Substitutions in a minibinder against a CarD-like/TRCF protein

Target, a CarD-like/TRCF RNAP-interacting domain-containing protein from a Caldilineaceae bacterium: MQFAVGENVVHPSHGAGQIIDIEKQELVSGFHQYYVIEFAGKRLTIRVPERRVKDLGMRNVMSQKRYETVLNTLRSLPGQLPKNFKERRQVVAEMINSGVPKRIAEAVRDLTWRRRAAHLTKADSEQLSEGRERLIAEMSLARECEMAEARLEIDEALSTAVAAKAKEEDIAA

Starting binder, 78 residues: QIRFIITKGKLYVVFDLQNGNDIIVVEGDVDDEDSIEEMQEYLLRFLRSLKANGKFDPELYRFLEEQFKEALRKARRQ

Modelled complex:
Amino acid sequence: MQFAVGENVVHPSHGAGQIIDIEKQELVSGFHQYYVIEFAGKRLTIRVPERRVKDLGMRNVMSQKRYETVLNTLRSLPGQLPKNFKERRQVVAEMINSGVPKRIAEAVRDLTWRRRAAHLTKADSEQLSEGRERLIAEMSLARECEMAEARLEIDEALSTAVAAKAKEEDIAA
Amino acid sequence: QIRFIITKGKLYVVFDLQNGNDIIVVEGDVDDEDSIEEMQEYLLRFLRSLKANGKFDPELYRFLEEQFKEALRKARRQ
């Protein structure tokens, strides 16, 4: 058993949740033990075969040390994303799909700056929303706080980054 | 493959995407509207993910939507 009831976990493709039960039943032939996972703020449960969690790369939510690293990343000076929309879409997709919270935070920070300084395409906005949702869910579970609290903390950090970048560009002018 | 399983007022959606390598089972309580709405939201997010990765099939989308509606109707009659 890699995880226990009560542990907060991240499914690489489906997001962050808490293990609320371990069930024995055969919903799919050959799989008779499941982690039952409930996402933060949702009533929907998801069952993942116990036998598959290691191969899928399921993990516990970030540590408190990693949490602070993510916040520091969100506060740091935004980078520039590629101007070409196809190249940008690919770069951001790789950052978000990495499943690494620091990489996701960099994508969210840089898209947030682009939104202020230029224009987000529909695809940019969808990627920003996805990255934010993944961070909010995992960070709320890591602190065991409401998603609204994690959202506010993330947005405050992002506001700091955007303000610093805007000031930097005014000075360079 | 996506399959629907109905038992005793519950609707299960089984996502079996890689021959047993990536299996997710989603449960919905047919008497809980919020539960059903969350299940629909997960199905839509899954389909958007397929579209983002260039694996979207409009015929698969309509088929799944029709199958979900039919499964829900059947589950509510039980």

The site centers on the target strand carrying T45, I46 and R47, which pairs with the binder's third strand through backbone hydrogen bonds. Binder helix 1 lies against the preceding target loop, K42 to L44, while target L27, V28 and F31 form a hydrophobic flank. All structures and binding effects here are computed, and none of the binders has been made or assayed.

The first mutant, E27W, is a poorer predicted binder. Binder E27, on strand 3, pairs its backbone with target T45 and forms a salt bridge with target R47. The mutant cannot be placed reliably, perhaps because tryptophan removes the complementary charge and adds bulk.

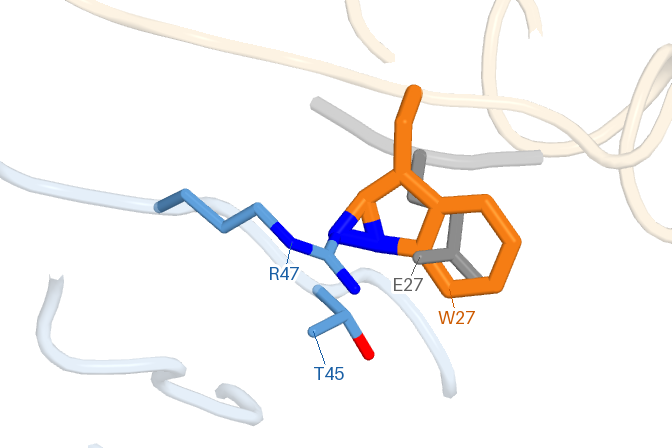
E27W beside target T45 and R47, with the old side chain gray, the new one orange and target residues blue, as in all close-ups. Dashes in these pictures mark polar contacts in a single prediction; the discussion ignores those that don't recur across predictions.

N21Y+R45V is also predicted to diminish binding. Binder N21 only grazes target R52 and L56, while R45, on helix 1, lies near the like-charged target K42 but bridges to target E133. The mutant's position is uncertain, and neither substitution can be singled out.

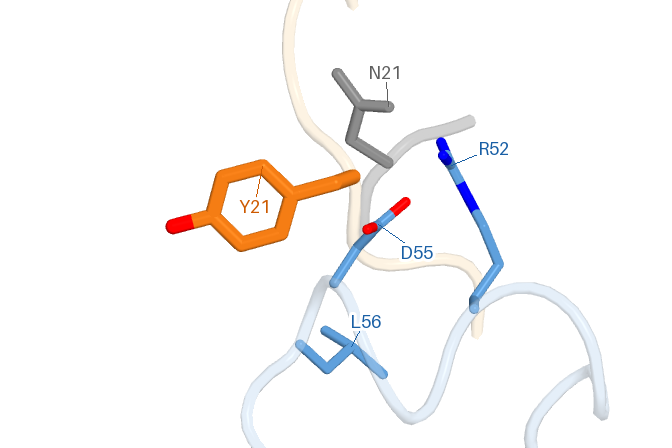
N21Y with target R52, D55 and L56.

With R3E+E38K, computed binding is about unchanged. Binder position 3 loses its faint contact with target L27 and V28. On helix 1, E38 gives up a salt bridge to target K42, and the lysine rests against the positive target R43. The contacts do not explain why this costs so little. The starting sequence remains the best design so far.

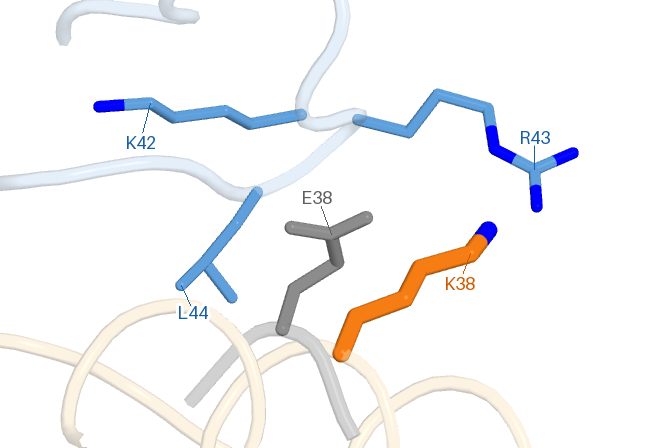
E38K with target K42, R43 and L44.

The modelled interface deteriorates with V14P+D32P, and no dependable binding mode emerges. Binder V14, on strand 2, touches target V28, and the loop residue D32 forms a salt bridge with target R43. Proline lacks an amide hydrogen and could disrupt the binder's sheet at 14, while at 32 it removes a charge.

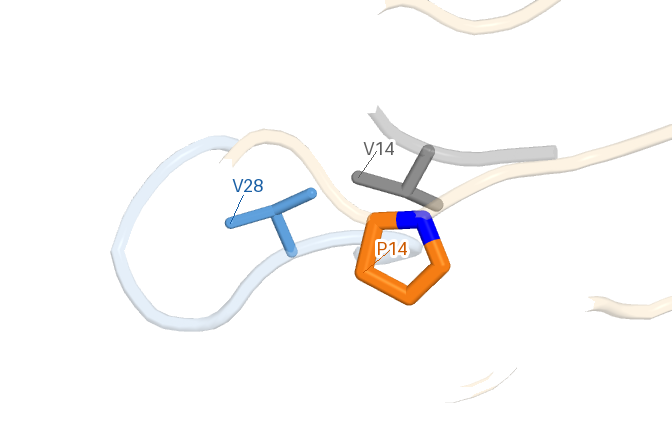
V14P near target V28, with the mutant laid onto the earlier design's pose.

Computed binding goes down with V26Y. Binder V26 sits against target L44 and I46 in the middle of the paired strand. The mutant's placement is unresolved, but a plausible inference is that this hydrophobic space is too tight for a phenol ring.

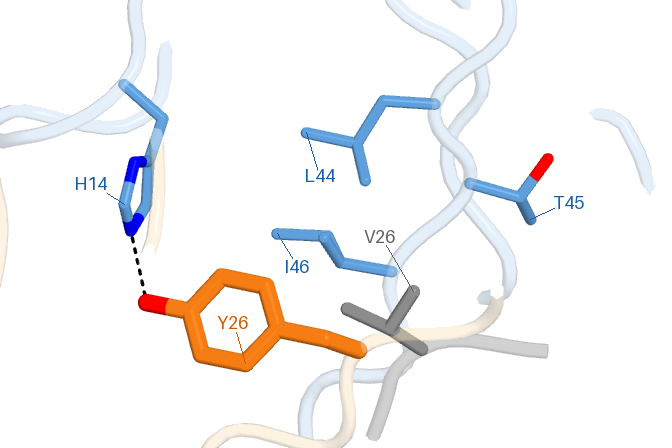
V26Y with target H14, L44, T45 and I46.

V25I+Y42I makes little predicted difference and is not kept. Binder I25 preserves the backbone pairing with target R47 and the contact with L27, and also reaches target Y34. On helix 1, Y42 covers target F39, L44 and I46, whereas isoleucine just brushes L44. A few contacts elsewhere lapse too, so gains and losses may offset.

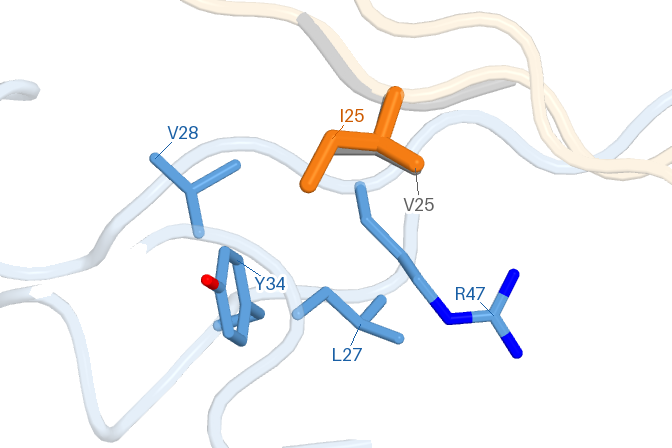
V25I with target L27, V28, Y34 and R47.

G28A+D34I is a better predicted binder and becomes the best design so far. Binder A28 adds a light touch on target L44. At helix position 34, isoleucine stays against target R43, though the aspartate's salt bridge is gone. Binder E38 gains hydrogen bonds to the backbone of target R43 and L44, while the binder R45 bridge to target E133 disappears. The helix may be seated more favorably, through either substitution or both.

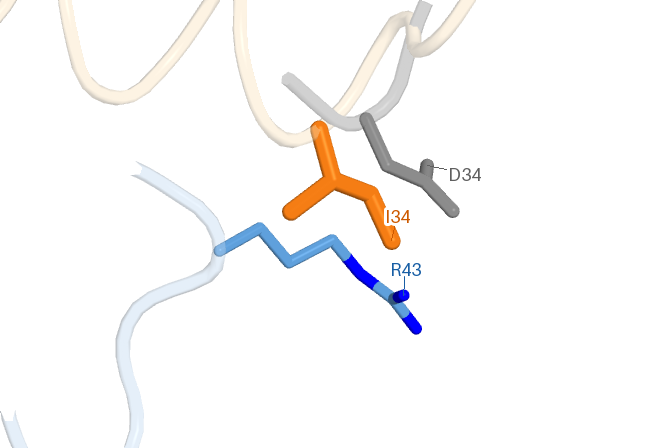
D34I beside target R43.

I23F+R45L is predicted to diminish binding and yields no trustworthy complex. Binder I23 nestles among target V28, F31 and P49, where phenylalanine may be too large. Leucine at binder position 45 would remove a like charge near target K42, but both mutants lacking R45 fare poorly, so its loss could contribute.

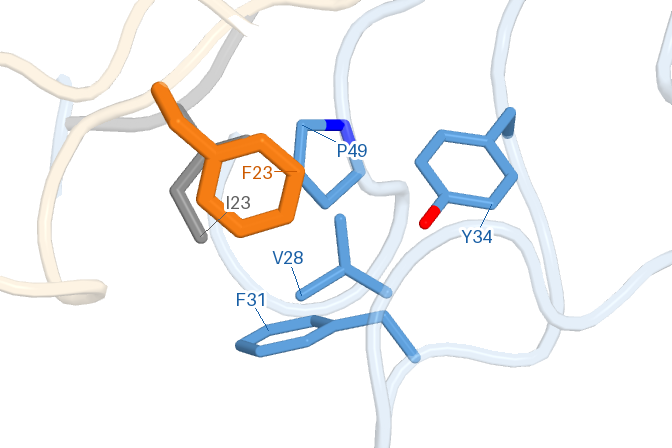
I23F with target V28, F31, Y34 and P49.

I34L+E38Y leaves the modelled interface about as good as before and is set aside. Binder L34 meets target R43 as isoleucine does. Binder Y38 lies along target K42, R43 and L44 without the glutamate's hydrogen bonds to their backbone, so broad ring contact may compensate.

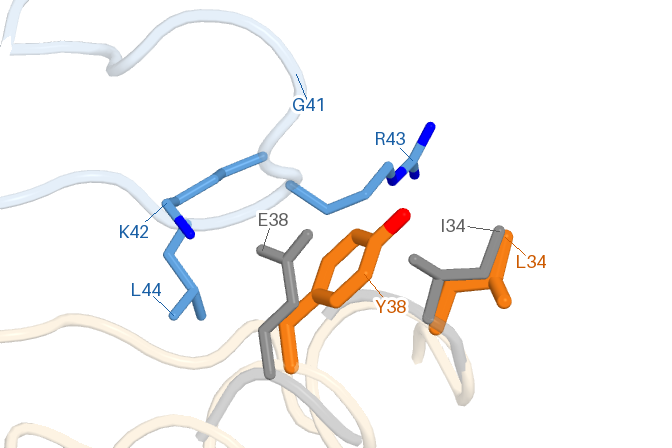
I34L and E38Y with target G41, K42, R43 and L44.

G20F+D22N gives a poorer predicted binder, with no well-defined docking. The backbone of binder G20, in the loop before strand 3, hydrogen-bonds to target R52, and D22 touches target L56. The loop may need glycine's conformational freedom, although the lost negative charge could also matter.

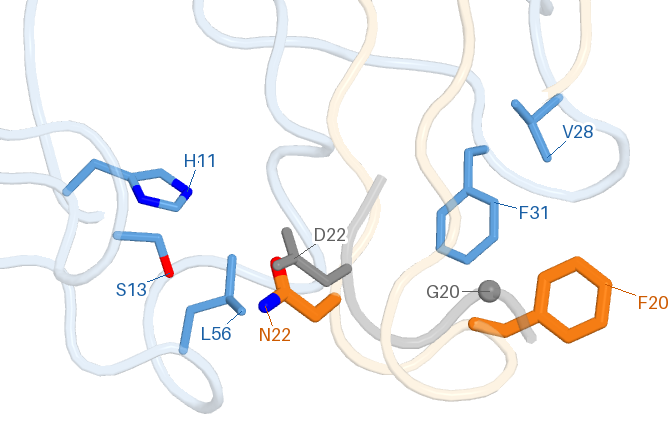
G20F and D22N with target H11, S13, V28, F31 and L56.

With V25E, computed binding goes down sharply. Binder V25 pairs with the target R47 backbone and leans on target L27. The mutant has no reliable placement. Since isoleucine is tolerated here, the likely problem is a carboxylate against a hydrophobic surface, together with the loss of a branched residue that favors strands.

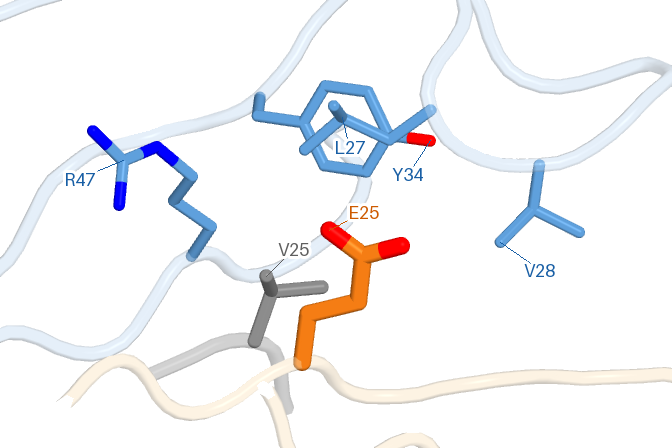
V25E with target L27, V28, Y34 and R47.

I24S+S35A is predicted to boost binding and is carried forward. Binder I24 makes nonpolar contact with target H14 and I46, whereas serine gives up I46 and hydrogen-bonds to H14. On helix 1, A35 settles against target R43, which S35 only skims, and binder M39 regains contact with target L44. Both a polar partner for histidine and alanine's helix preference could help, and their shares are unknown.

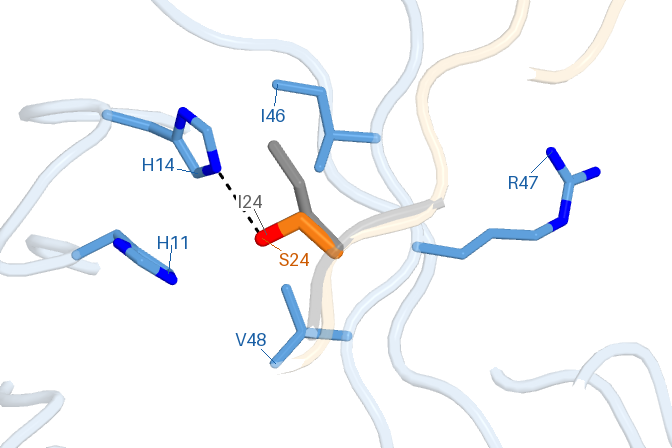
I24S with target H11, H14, I46, R47 and V48.

V14M+S24M is a much poorer predicted binder, and its position on the target is undetermined. Binder V14 has only marginal contact with target V28 at this stage. Methionine at 24 cannot reproduce serine's hydrogen bond to target H14, but isoleucine lacks it too, so crowding by either long side chain may add to the loss.

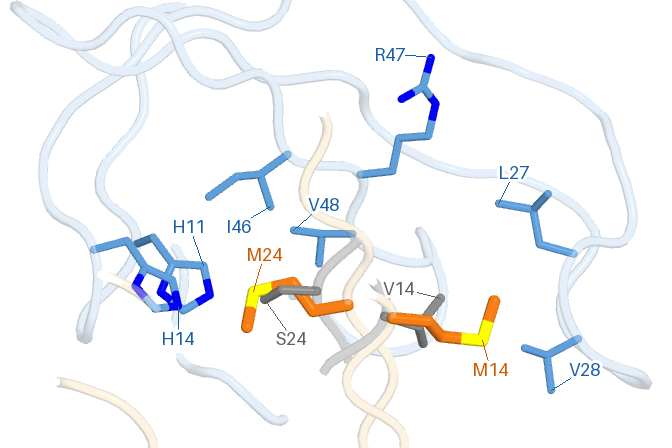
V14M and S24M with target H11, H14, L27, V28, I46, R47 and V48.

The modelled interface deteriorates with A35F. Binder position 35 trades contact with target R43 for L44. Some contacts appear elsewhere, but binder V25 loses target L27, V26 loses target I46, and E27 loses its backbone bond to target T45. The ring seems to shift the binder at the expense of strand pairing.

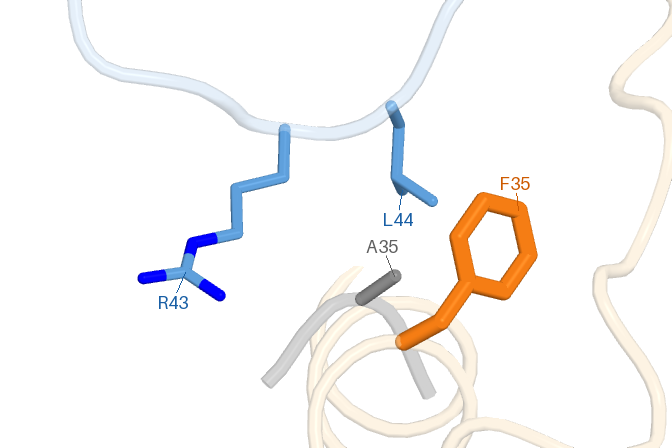
A35F with target R43 and L44.

Computed binding goes up with E65M, which is retained. This position on binder helix 2 has no persistent contact with the target before or after, and binder S24 and M39 actually lose some close contact. The interface does not explain the gain, which might arise within the binder's own fold.

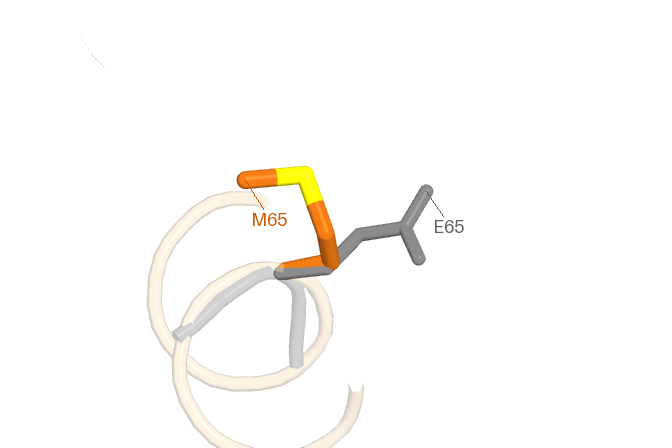
E65M, with no target residue close enough to be drawn.

I23V+Y42I has essentially no effect on predicted binding and is not adopted. Binder V23 still meets target V28, F31 and P49. Binder I42 keeps contact with target H14 and L44 but loses the tyrosine's hydrogen bond to H14 and its reach to I46, which appear dispensable in this setting.

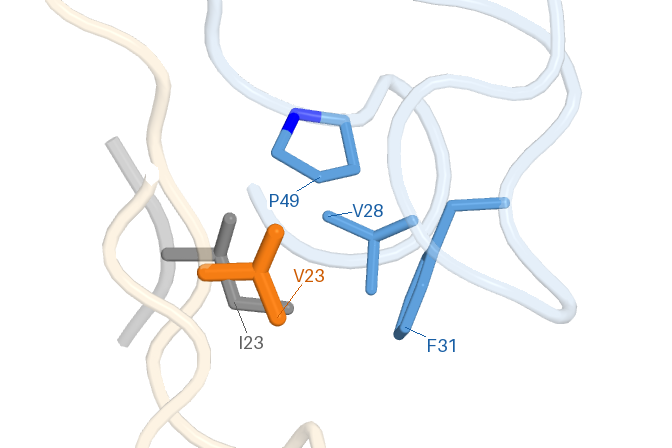
I23V with target V28, F31 and P49.

The best design overall carries I24S+G28A+D34I+S35A+E65M. It is a far better predicted binder than the start, and its interface is modelled with confidence.

Final binder: QIRFIITKGKLYVVFDLQNGNDISVVEADVDDEIAIEEMQEYLLRFLRSLKANGKFDPELYRFLMEQFKEALRKARRQ

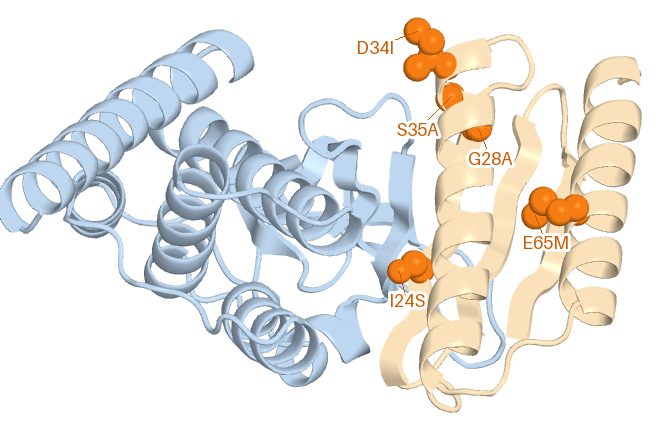
The final complex, with the target pale blue, the binder pale orange and the side chains that differ from the start as orange spheres.

The predictions favor a binder whose third strand pairs with target T45 and R47 through compact residues. Valine or isoleucine suits binder position 23, against target V28, F31 and P49, and position 25, against target L27. Valine suits 26, against target L44 and I46, and glutamate at 27 complements target R47. Serine at 24, facing target H14, is favored together with alanine at 35, as is alanine at 28 with an aliphatic residue at 34, beside target R43. Methionine is preferred to glutamate at 65 for unclear reasons, while 38 and 42 tolerate some variety.

The clearest things to avoid are glutamate at binder position 25 and large aromatics at 26, 27 and 35. Evidence from paired substitutions also argues, less firmly, against phenylalanine at 20 or 23, proline at 14 or 32, methionine at 14 or 24, and replacing R45.